Biochemist: The target is a carboxymuconolactone decarboxylase-like domain-containing protein from Rhodospirillales.

Target sequence: MSPFTLHTKDTAPVGSHGVMDAYMEKFGFVPNLIGMMSQSPATTQGYAQTYALLDETDFTPAEQQLLFLTVSRANECTYCVAAHTLAGKMMGLDEATISAVREGRPILDPKLAALSEFALKIVAKRGNVSRDDVSDFLTAGYTNAQILEVLLAVATKSISNYMNHIAETPLDPAFLASAWSARSQAA

Starting minibinder: NEAARQLARFALSIAKHAKTERQKEALLRIVDNLAEEVRRQSPDDGDDREELEEMIRETRRAAR

Predicted structure:
């Protein structure tokens, strides 16, 4: 059983209402992720602020979703893989790339592959990437600032990915068609 | 139908801020699939169907 309540604005702490309103405007509904997180206004505000700051970077909307999808897949978060599959499509991330990330296969576009690979290495090595890893990222056409902005994306999704594991956040109806499982066990 | 309503609202919100032709094309494709699903799920439910169809039309207009 989840230790958290799936809040609506009517039941959520007042300090979370601003974020809930912002997500209603941006997404057209309040995602269950935000409803579950809203028990902590500080966490909800922190998550929303770091998420929104990715829009201030030189990453395109599709690249932002690739980062979120990559990190969520690496952390095996079923909720966020489903959500960022749909958001990725809506932001113009191509379906072959989405499929490759979901299934752990190589991405065909070399620049997007370099972005996803760098993010995977950051997560897997807890930041202890090699000079060659950094050089590969920069050589693919990304900048020193974008190294730090990958860290921003990792930090953002760590909050949501880990909370969703603890809370067992249910998929919103909109995300059901994009559902994903990290593993299937033979019966 | 909650899934269709959420998809329609999400698509409309994104369409109002779509910046590239690739994004607009992807949104229109999603909206076309949604229109087919709405017809299939609620053929005789006039109020819910009308609301969803209006959101779909609004999304198409915004994405052009």
């Amino acid at each position: 059983m989840s230790p958290f309540t799936l809040h609506t604005k009517d039941t959520a702490p007042v300090g979370s209402h601003g974020v809930m309103d912002a997500y209603m405007e941006k997404f057209g509904f309040v995602p269950n992720l935000i409803g579950m997180m809203s028990q902590s206004p500080a966490t909800t505000q922190g998550y929303a602020q770091t998420y929104a700051l990715l829009d201030e970077t030189d990453f395109t909307p599709a690249e932002q979703q690739l980062l979120f999808l990559t990190v969520s897949r690496a952390n095996e978060c079923t909720y966020c893989v489903a959500a960022h599959t749909l958001a990725g499509k809506m932001m113009g991330l191509d379906e072959a790339t989405i499929s490759a990330v979901r299934e752990g296969r190589p991405i065909l576009d070399p620049k997007l592959a370099a972005l996803s690979e760098f993010a995977l290495k950051i997560v897997a090595k807890r930041g202890n990437v090699s000079r060659d890893d950094v050089s590969d990222f920069l050589t693919a056409g990304y900048t020193n600032a974008q190294i730090l902005e990958v860290l921003l994306a990792v930090a953002t999704k760590s909050i949501s990915n880990y909370m969703n594991h603890i809370a067992e956040t249910p998929l919103d109806p909109a995300f059901l068609a994009s559902a994903w499982s990290a593993r299937s066990q033979a019966a | 139908n909650e899934a269709a309503r959420q998809l329609a609202r999400f698509a409309l919100s994104i369409a109002k801020h779509a910046k590239t032709e690739r994004q607009k094309e992807a949104l229109l494709r999603i909206v076309d699939n949604l229109a087919e699903e709405v017809r299939r799920q609620s053929p005789d439910d006039g109020d819910d169907r009308e609301e969803l169809e209006e959101m779909i039309r609004e999304t198409r207009r915004a994405a052009r």

Structural biologist: All structures and binding outcomes here are computational estimates, and none has been measured.

Biochemist: The first mutant changes binder alanine 3 to methionine and phenylalanine 10 to tryptophan, both in helix 1. Ala3 touches target Pro173, while Phe10 meets Phe27, Leu86, Ala87 and Met90. Will the target be bound less tightly?

Structural biologist: Yes, less tightly by prediction, and the binder finds no reliable placement. Either larger side chain could crowd the interface. The starting design remains our reference.

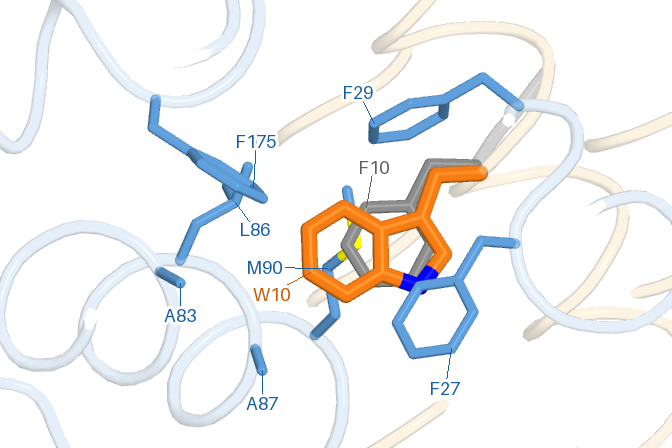
Phenylalanine 10 to tryptophan near target Phe27, Leu86 and Met90, with the old side chain gray, the new one orange and target residues blue. The close-ups each come from a single predicted structure, whose polar contacts are dashed; the discussion ignores those that don't recur across predictions.

Biochemist: Binder Leu27, in helix 2, rests against target Met90. Which binds more tightly, the leucine 27 to tryptophan mutant or the reference?

Structural biologist: The reference, by a wide predicted margin. The mutant's docking is uncertain. The space beside Met90 may suit leucine's shape better than a broad, rigid ring.

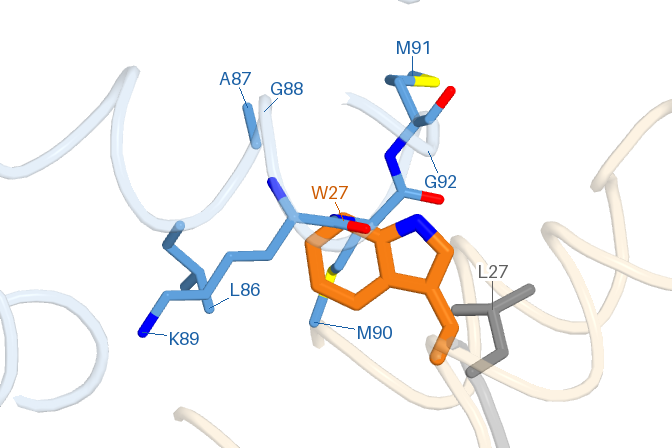
Leucine 27 to tryptophan, overlaid on the reference pose near target Lys89, Met90 and Met91.

Biochemist: Binder Arg9 hydrogen-bonds to target Gly28's backbone, and Gln23 to Met90's while touching Met91. What is your estimate for arginine 9 to glutamate with glutamine 23 to phenylalanine?

Structural biologist: They likely impair binding severely, and no convincing complex emerges. Neither new side chain can donate those hydrogen bonds, but this pair cannot show which edit matters more.

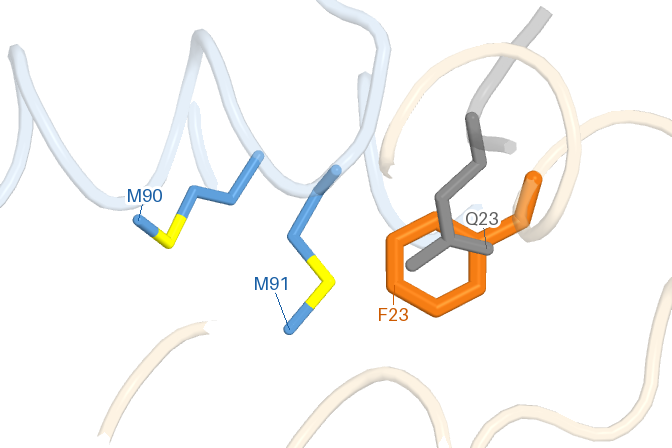
Glutamine 23 to phenylalanine beside target Met90 and Met91.

Biochemist: Binder Arg22, in helix 2, touches target Gly92 and Asp94 and hydrogen-bonds to Gly92's backbone. Does arginine 22 to glutamine favour or disfavour the complex?

Structural biologist: It favours it in the prediction, so this mutant becomes the reference. Gln22 keeps the hydrogen bond but leaves Asp94, and binder Leu7 loses target Ala174. A shorter, neutral donor apparently suffices, though these contacts don't explain the gain.

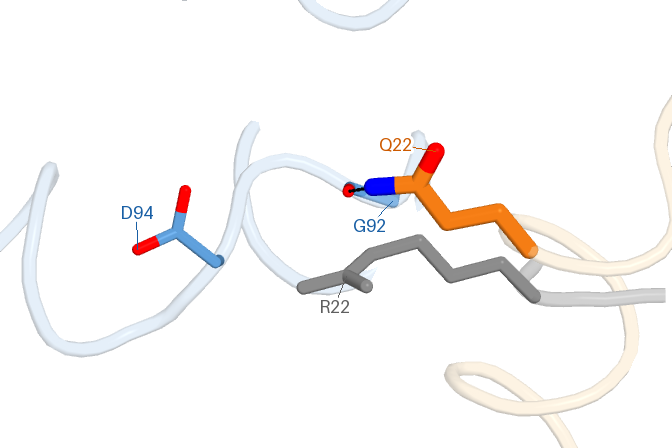
Arginine 22 to glutamine near target Gly92 and Asp94.

Biochemist: Binder Ala26 only grazes target Lys89 and Gly92. Should we expect improvement from alanine 26 to glycine?

Structural biologist: No, expect a decline. Gly26 brushes Lys89 and Met90. Binder Phe10 gains target Phe29, but binder Ile14 loses Met90. Glycine can loosen a helix, which might shift the packing unhelpfully in this setting.

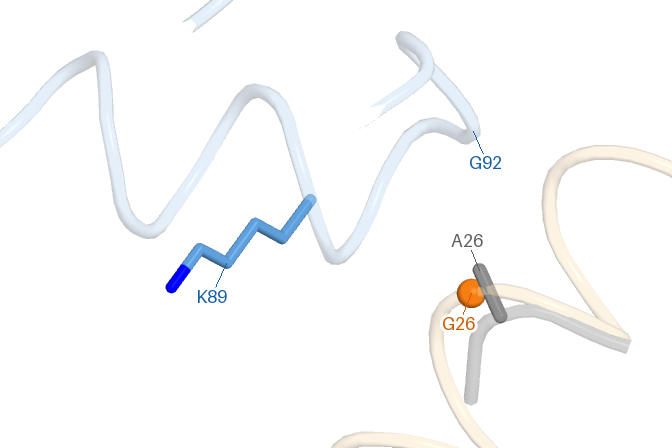
Alanine 26 to glycine near target Lys89 and Gly92.

Biochemist: Binder Ser13, in helix 1, hydrogen-bonds to target Lys26's backbone and touches Phe27. Will serine 13 to tyrosine loosen binding?

Structural biologist: Yes, it is predicted to. Tyr13 lies against Lys26 and Phe27 without the hydrogen bond. With these binder neighbours, the ring's packing may not repay that loss.

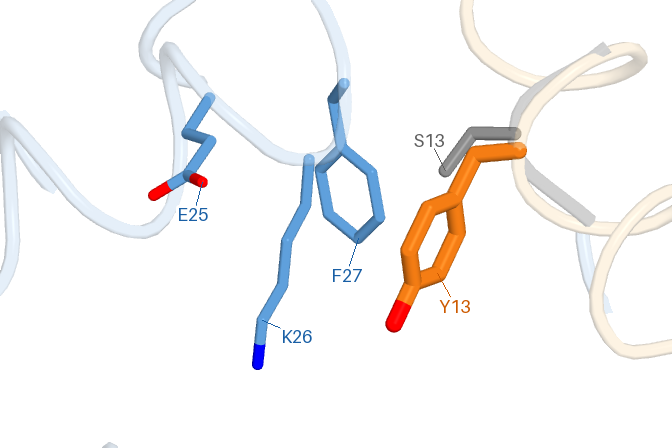
Serine 13 to tyrosine beside target Glu25, Lys26 and Phe27.

Biochemist: Now take glutamine 6 to phenylalanine, leucine 7 to aspartate and phenylalanine 10 to methionine. Binder Gln6 touches target Phe29, Pro173 and Ala174, hydrogen-bonding to Ala174's backbone. Leu7 and Phe10 share target Leu86 and Met90. Does the mutant or the reference bind more tightly?

Structural biologist: The reference is predicted to, by far, and the mutant has no dependable binding position. Losing Gln6's hydrogen bond or putting a charge against a greasy surface could each be costly, but the edits aren't separated.

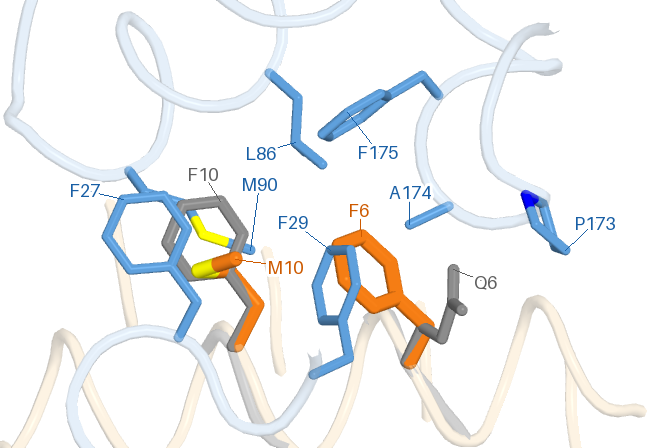
Glutamine 6 to phenylalanine and phenylalanine 10 to methionine, overlaid on the reference pose near target Phe29, Leu86 and Ala174.

Biochemist: Binder Gln23 touches target Met91, and Leu27 touches Met90. Would glutamine 23 to alanine with leucine 27 to methionine improve, impair or maintain binding?

Structural biologist: They likely impair it greatly, leaving the placement unresolved. Alanine has little reach and methionine is more flexible than leucine, so helix 2 may lose its fit against the target's methionines.

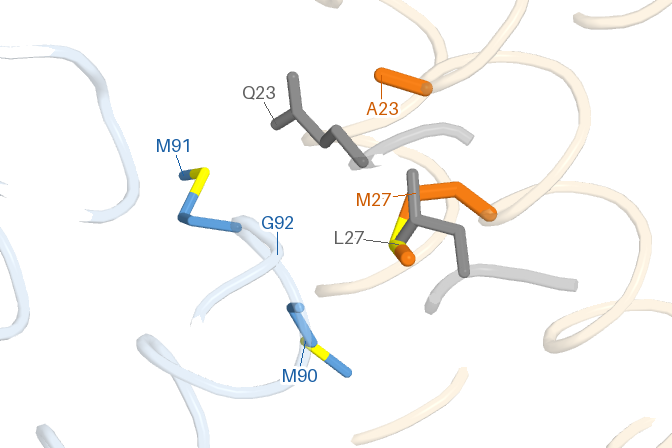
Glutamine 23 to alanine and leucine 27 to methionine near target Met90 and Met91.

Biochemist: Binder Leu7 contacts target Leu86 and Met90, while Ala26 skims Lys89 and Gly92. Is the complex favoured by leucine 7 to isoleucine with alanine 26 to glycine?

Structural biologist: It is computed to be favoured, and both edits enter the reference. Ile7 meets target Ala174 instead, Gly26 just reaches Lys89, and binder Ala11 gains Met90. Since the glycine edit alone fares worse, isoleucine's different branching probably helps, alone or in concert with it.

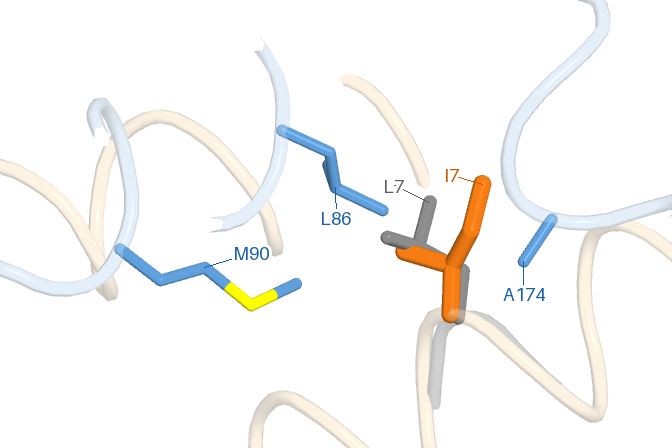
Leucine 7 to isoleucine near target Leu86, Met90 and Ala174.

Biochemist: Binder Gln6 and Ile7 both touch target Ala174, with Gln6 bonded to its backbone. Should glutamine 6 to asparagine with isoleucine 7 to tyrosine improve the binder?

Structural biologist: No, expect a steep decline, with no trustworthy docking. Asparagine may be too short for the hydrogen bond, or tyrosine too bulky for the space.

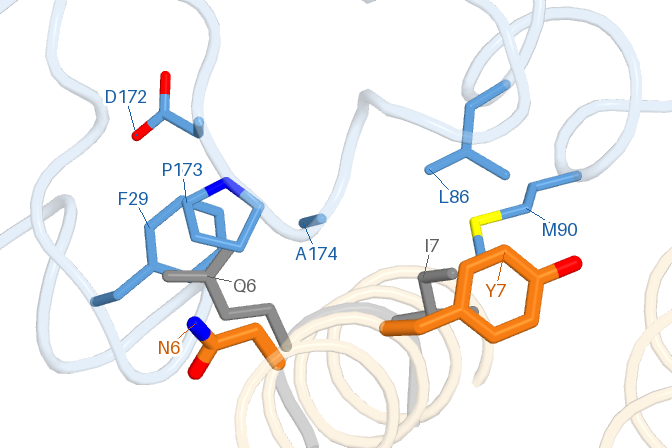
Glutamine 6 to asparagine and isoleucine 7 to tyrosine near target Phe29, Pro173 and Ala174.

Biochemist: Binder Gln23 now touches target Pro61 and Met91, and Leu27 still meets Met90. Will the target be held less tightly after glutamine 23 to glutamate and leucine 27 to phenylalanine?

Structural biologist: Yes, much less tightly in the model. Glu23 keeps Pro61 but loses Met91, while Phe27 of the binder stays on Met90. A charge may suit this nonpolar patch poorly, and the ring could also fit awkwardly.

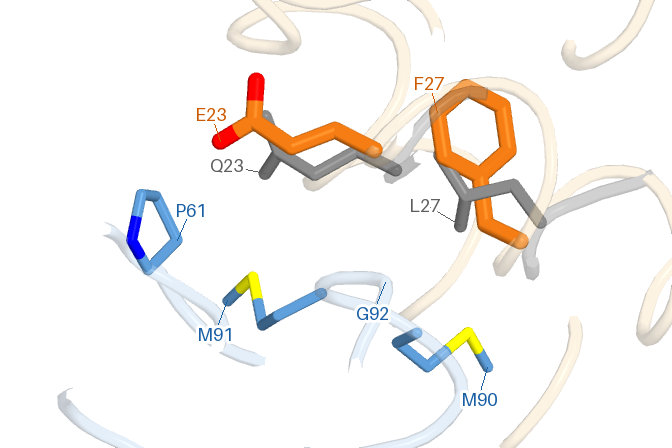
Glutamine 23 to glutamate and leucine 27 to phenylalanine near target Pro61, Met90 and Met91.

Biochemist: Binder Glu2 touches target Pro173, and Arg9 touches Gly28. With glutamate 2 to aspartate and arginine 9 to glutamate, which binds better, mutant or reference?

Structural biologist: Neither; their predictions look equivalent, and the reference stays. Both contacts persist, so charge at position 9 seems unimportant here. That casts suspicion on position 23 in the earlier mutant pairing Glu9 with Phe23.

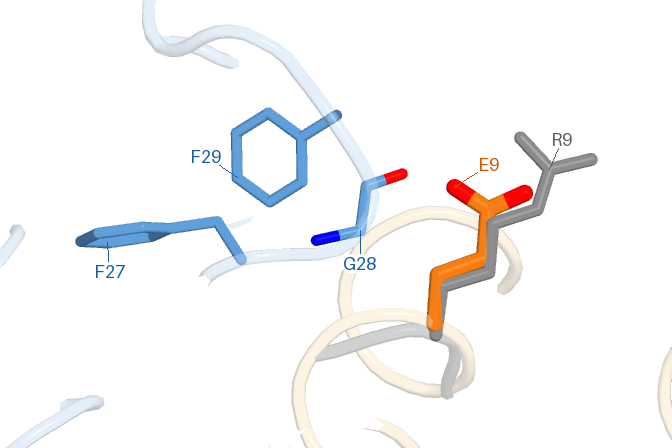
Arginine 9 to glutamate near target Phe27, Gly28 and Phe29.

Biochemist: What is your estimate for glutamate 2 to aspartate with glutamine 23 to aspartate? The old residues touch target Pro173 and the Pro61 and Met91 patch, respectively.

Structural biologist: They likely impair binding. Asp2 keeps Pro173 and binder Ser13 gains target Phe27, but Asp23 only grazes Met91 and Gly92. Asp2 is tolerated in the previous mutant, so the short, charged Asp23 is the likelier cause.

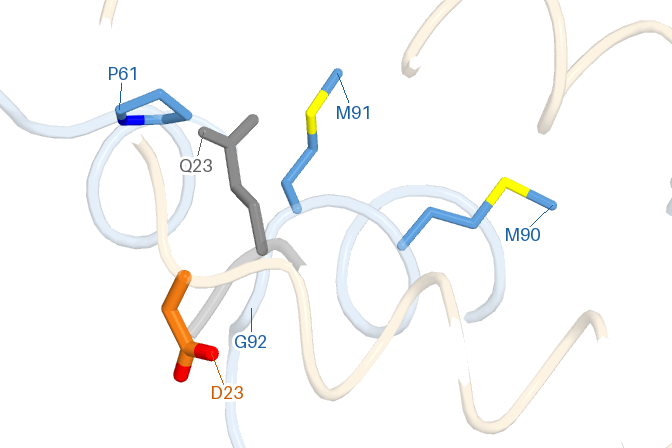
Glutamine 23 to aspartate near target Pro61, Met91 and Gly92.

Biochemist: Consider phenylalanine 10 to methionine, serine 13 to tyrosine and isoleucine 30 to valine. Binder Phe10 meets target Phe27, Leu86, Ala87 and Met90, Ser13 bonds to Lys26's backbone, and Ile30 touches Lys89 and Met90. Is the complex favoured or disfavoured?

Structural biologist: Strongly favoured, by prediction, and all three edits carry forward. Met10 gives up Ala87 but adds target Phe29 and Phe175. Tyr13 lies on Lys26 and Phe27, and Val30 keeps isoleucine's partners. Binder Arg9 moves from Gly28 to Phe27, and Ala11 loses Met90.

Flexible methionine may nestle among the aromatic rings and let Tyr13, unhelpful alone earlier, settle better. No single edit can take the credit, though.

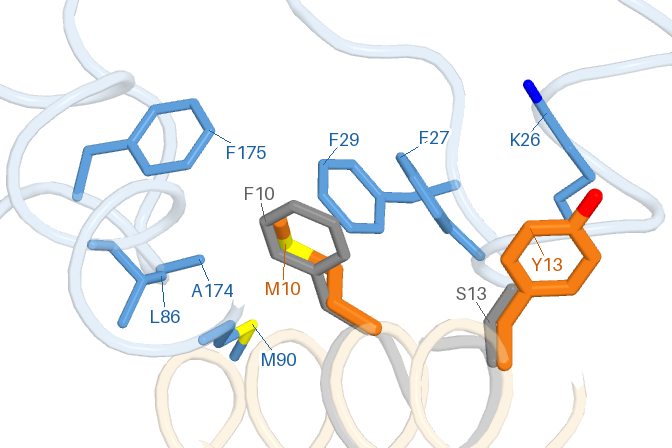
Phenylalanine 10 to methionine and serine 13 to tyrosine near target Lys26, Phe27, Phe29 and Phe175.

Biochemist: Binder Arg29, in helix 2, has no consistent target contact. Should we expect improvement from arginine 29 to lysine?

Structural biologist: No, expect no meaningful change, so the reference keeps arginine. Lysine retains the charge and also stays clear of the target, which probably explains it.

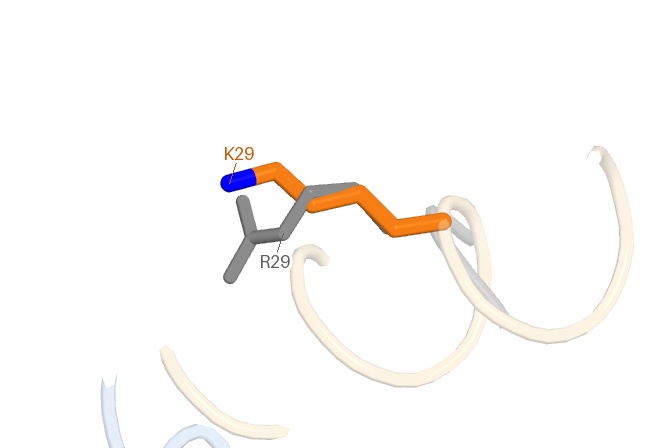
Arginine 29 to lysine, with no target residue close enough to draw.

Biochemist: Binder Ile14, in helix 1, touches target Met90 and Met91, while Glu50, in helix 3, makes no lasting contact. Will isoleucine 14 to tyrosine with glutamate 50 to arginine weaken binding?

Structural biologist: No, tighter binding is predicted, and both edits are kept. Tyr14 holds both methionines and adds target Phe27, while Arg50 stays off the interface. The ring plausibly bridges these hydrophobic residues, though an indirect effect of Arg50 remains possible.

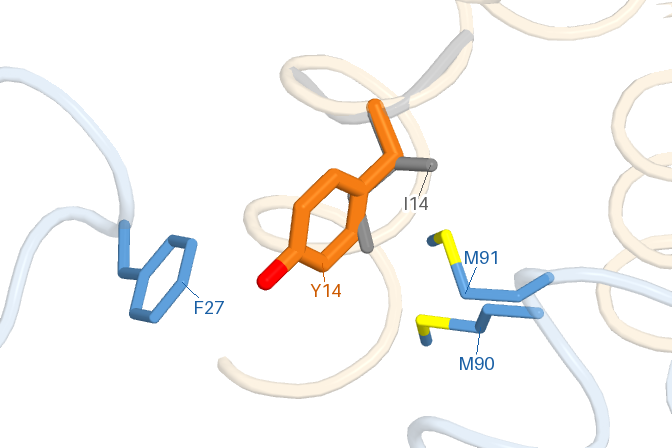
Isoleucine 14 to tyrosine near target Phe27, Met90 and Met91.

Biochemist: Which design is best overall?

Structural biologist: That last mutant, which is confidently placed and predicted to bind far better than the start.

Final sequence: NEAARQIARMALYYAKHAKTEQQKEGLLRVVDNLAEEVRRQSPDDGDDRRELEEMIRETRRAAR

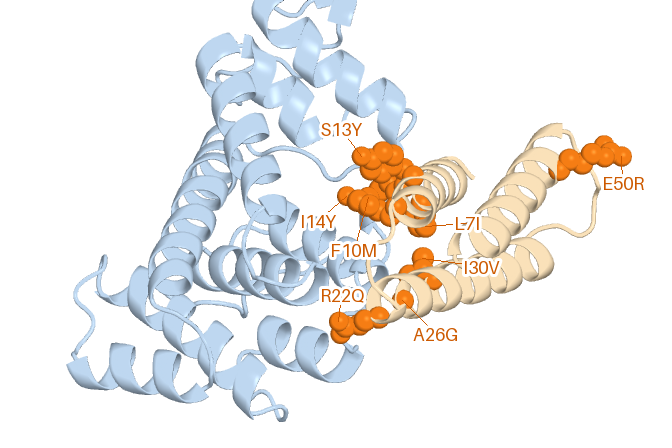
The final complex, with the target pale blue, the binder pale orange and side chains differing from the start as orange spheres.

Biochemist: What does this target want from a binder?

Structural biologist: The predictions favour hydrophobic packing around target Phe27, Leu86, Met90 and Met91, flanked by hydrogen bonds to its backbone. On binder helix 1, that means flexible Met10 together with aromatic Tyr13 and Tyr14, plus branched Ile7 and the long amide of Gln6 at target Ala174. On helix 2, they favour neutral Gln22 bonding to target Gly92, Gln23 against Met91, and aliphatic Leu27 and Val30 against Met90.

Binder positions 2, 9 and 29 tolerate the swaps described. The predictions argue against tryptophan at 27 and, less directly because the edits come in groups, against replacing Gln6 or Gln23, aspartate or tyrosine at 7, tryptophan at 10 and other substitutes for Leu27. Gly26 and Tyr13 appear only in improved designs with accompanying edits, so judge them alongside their neighbours.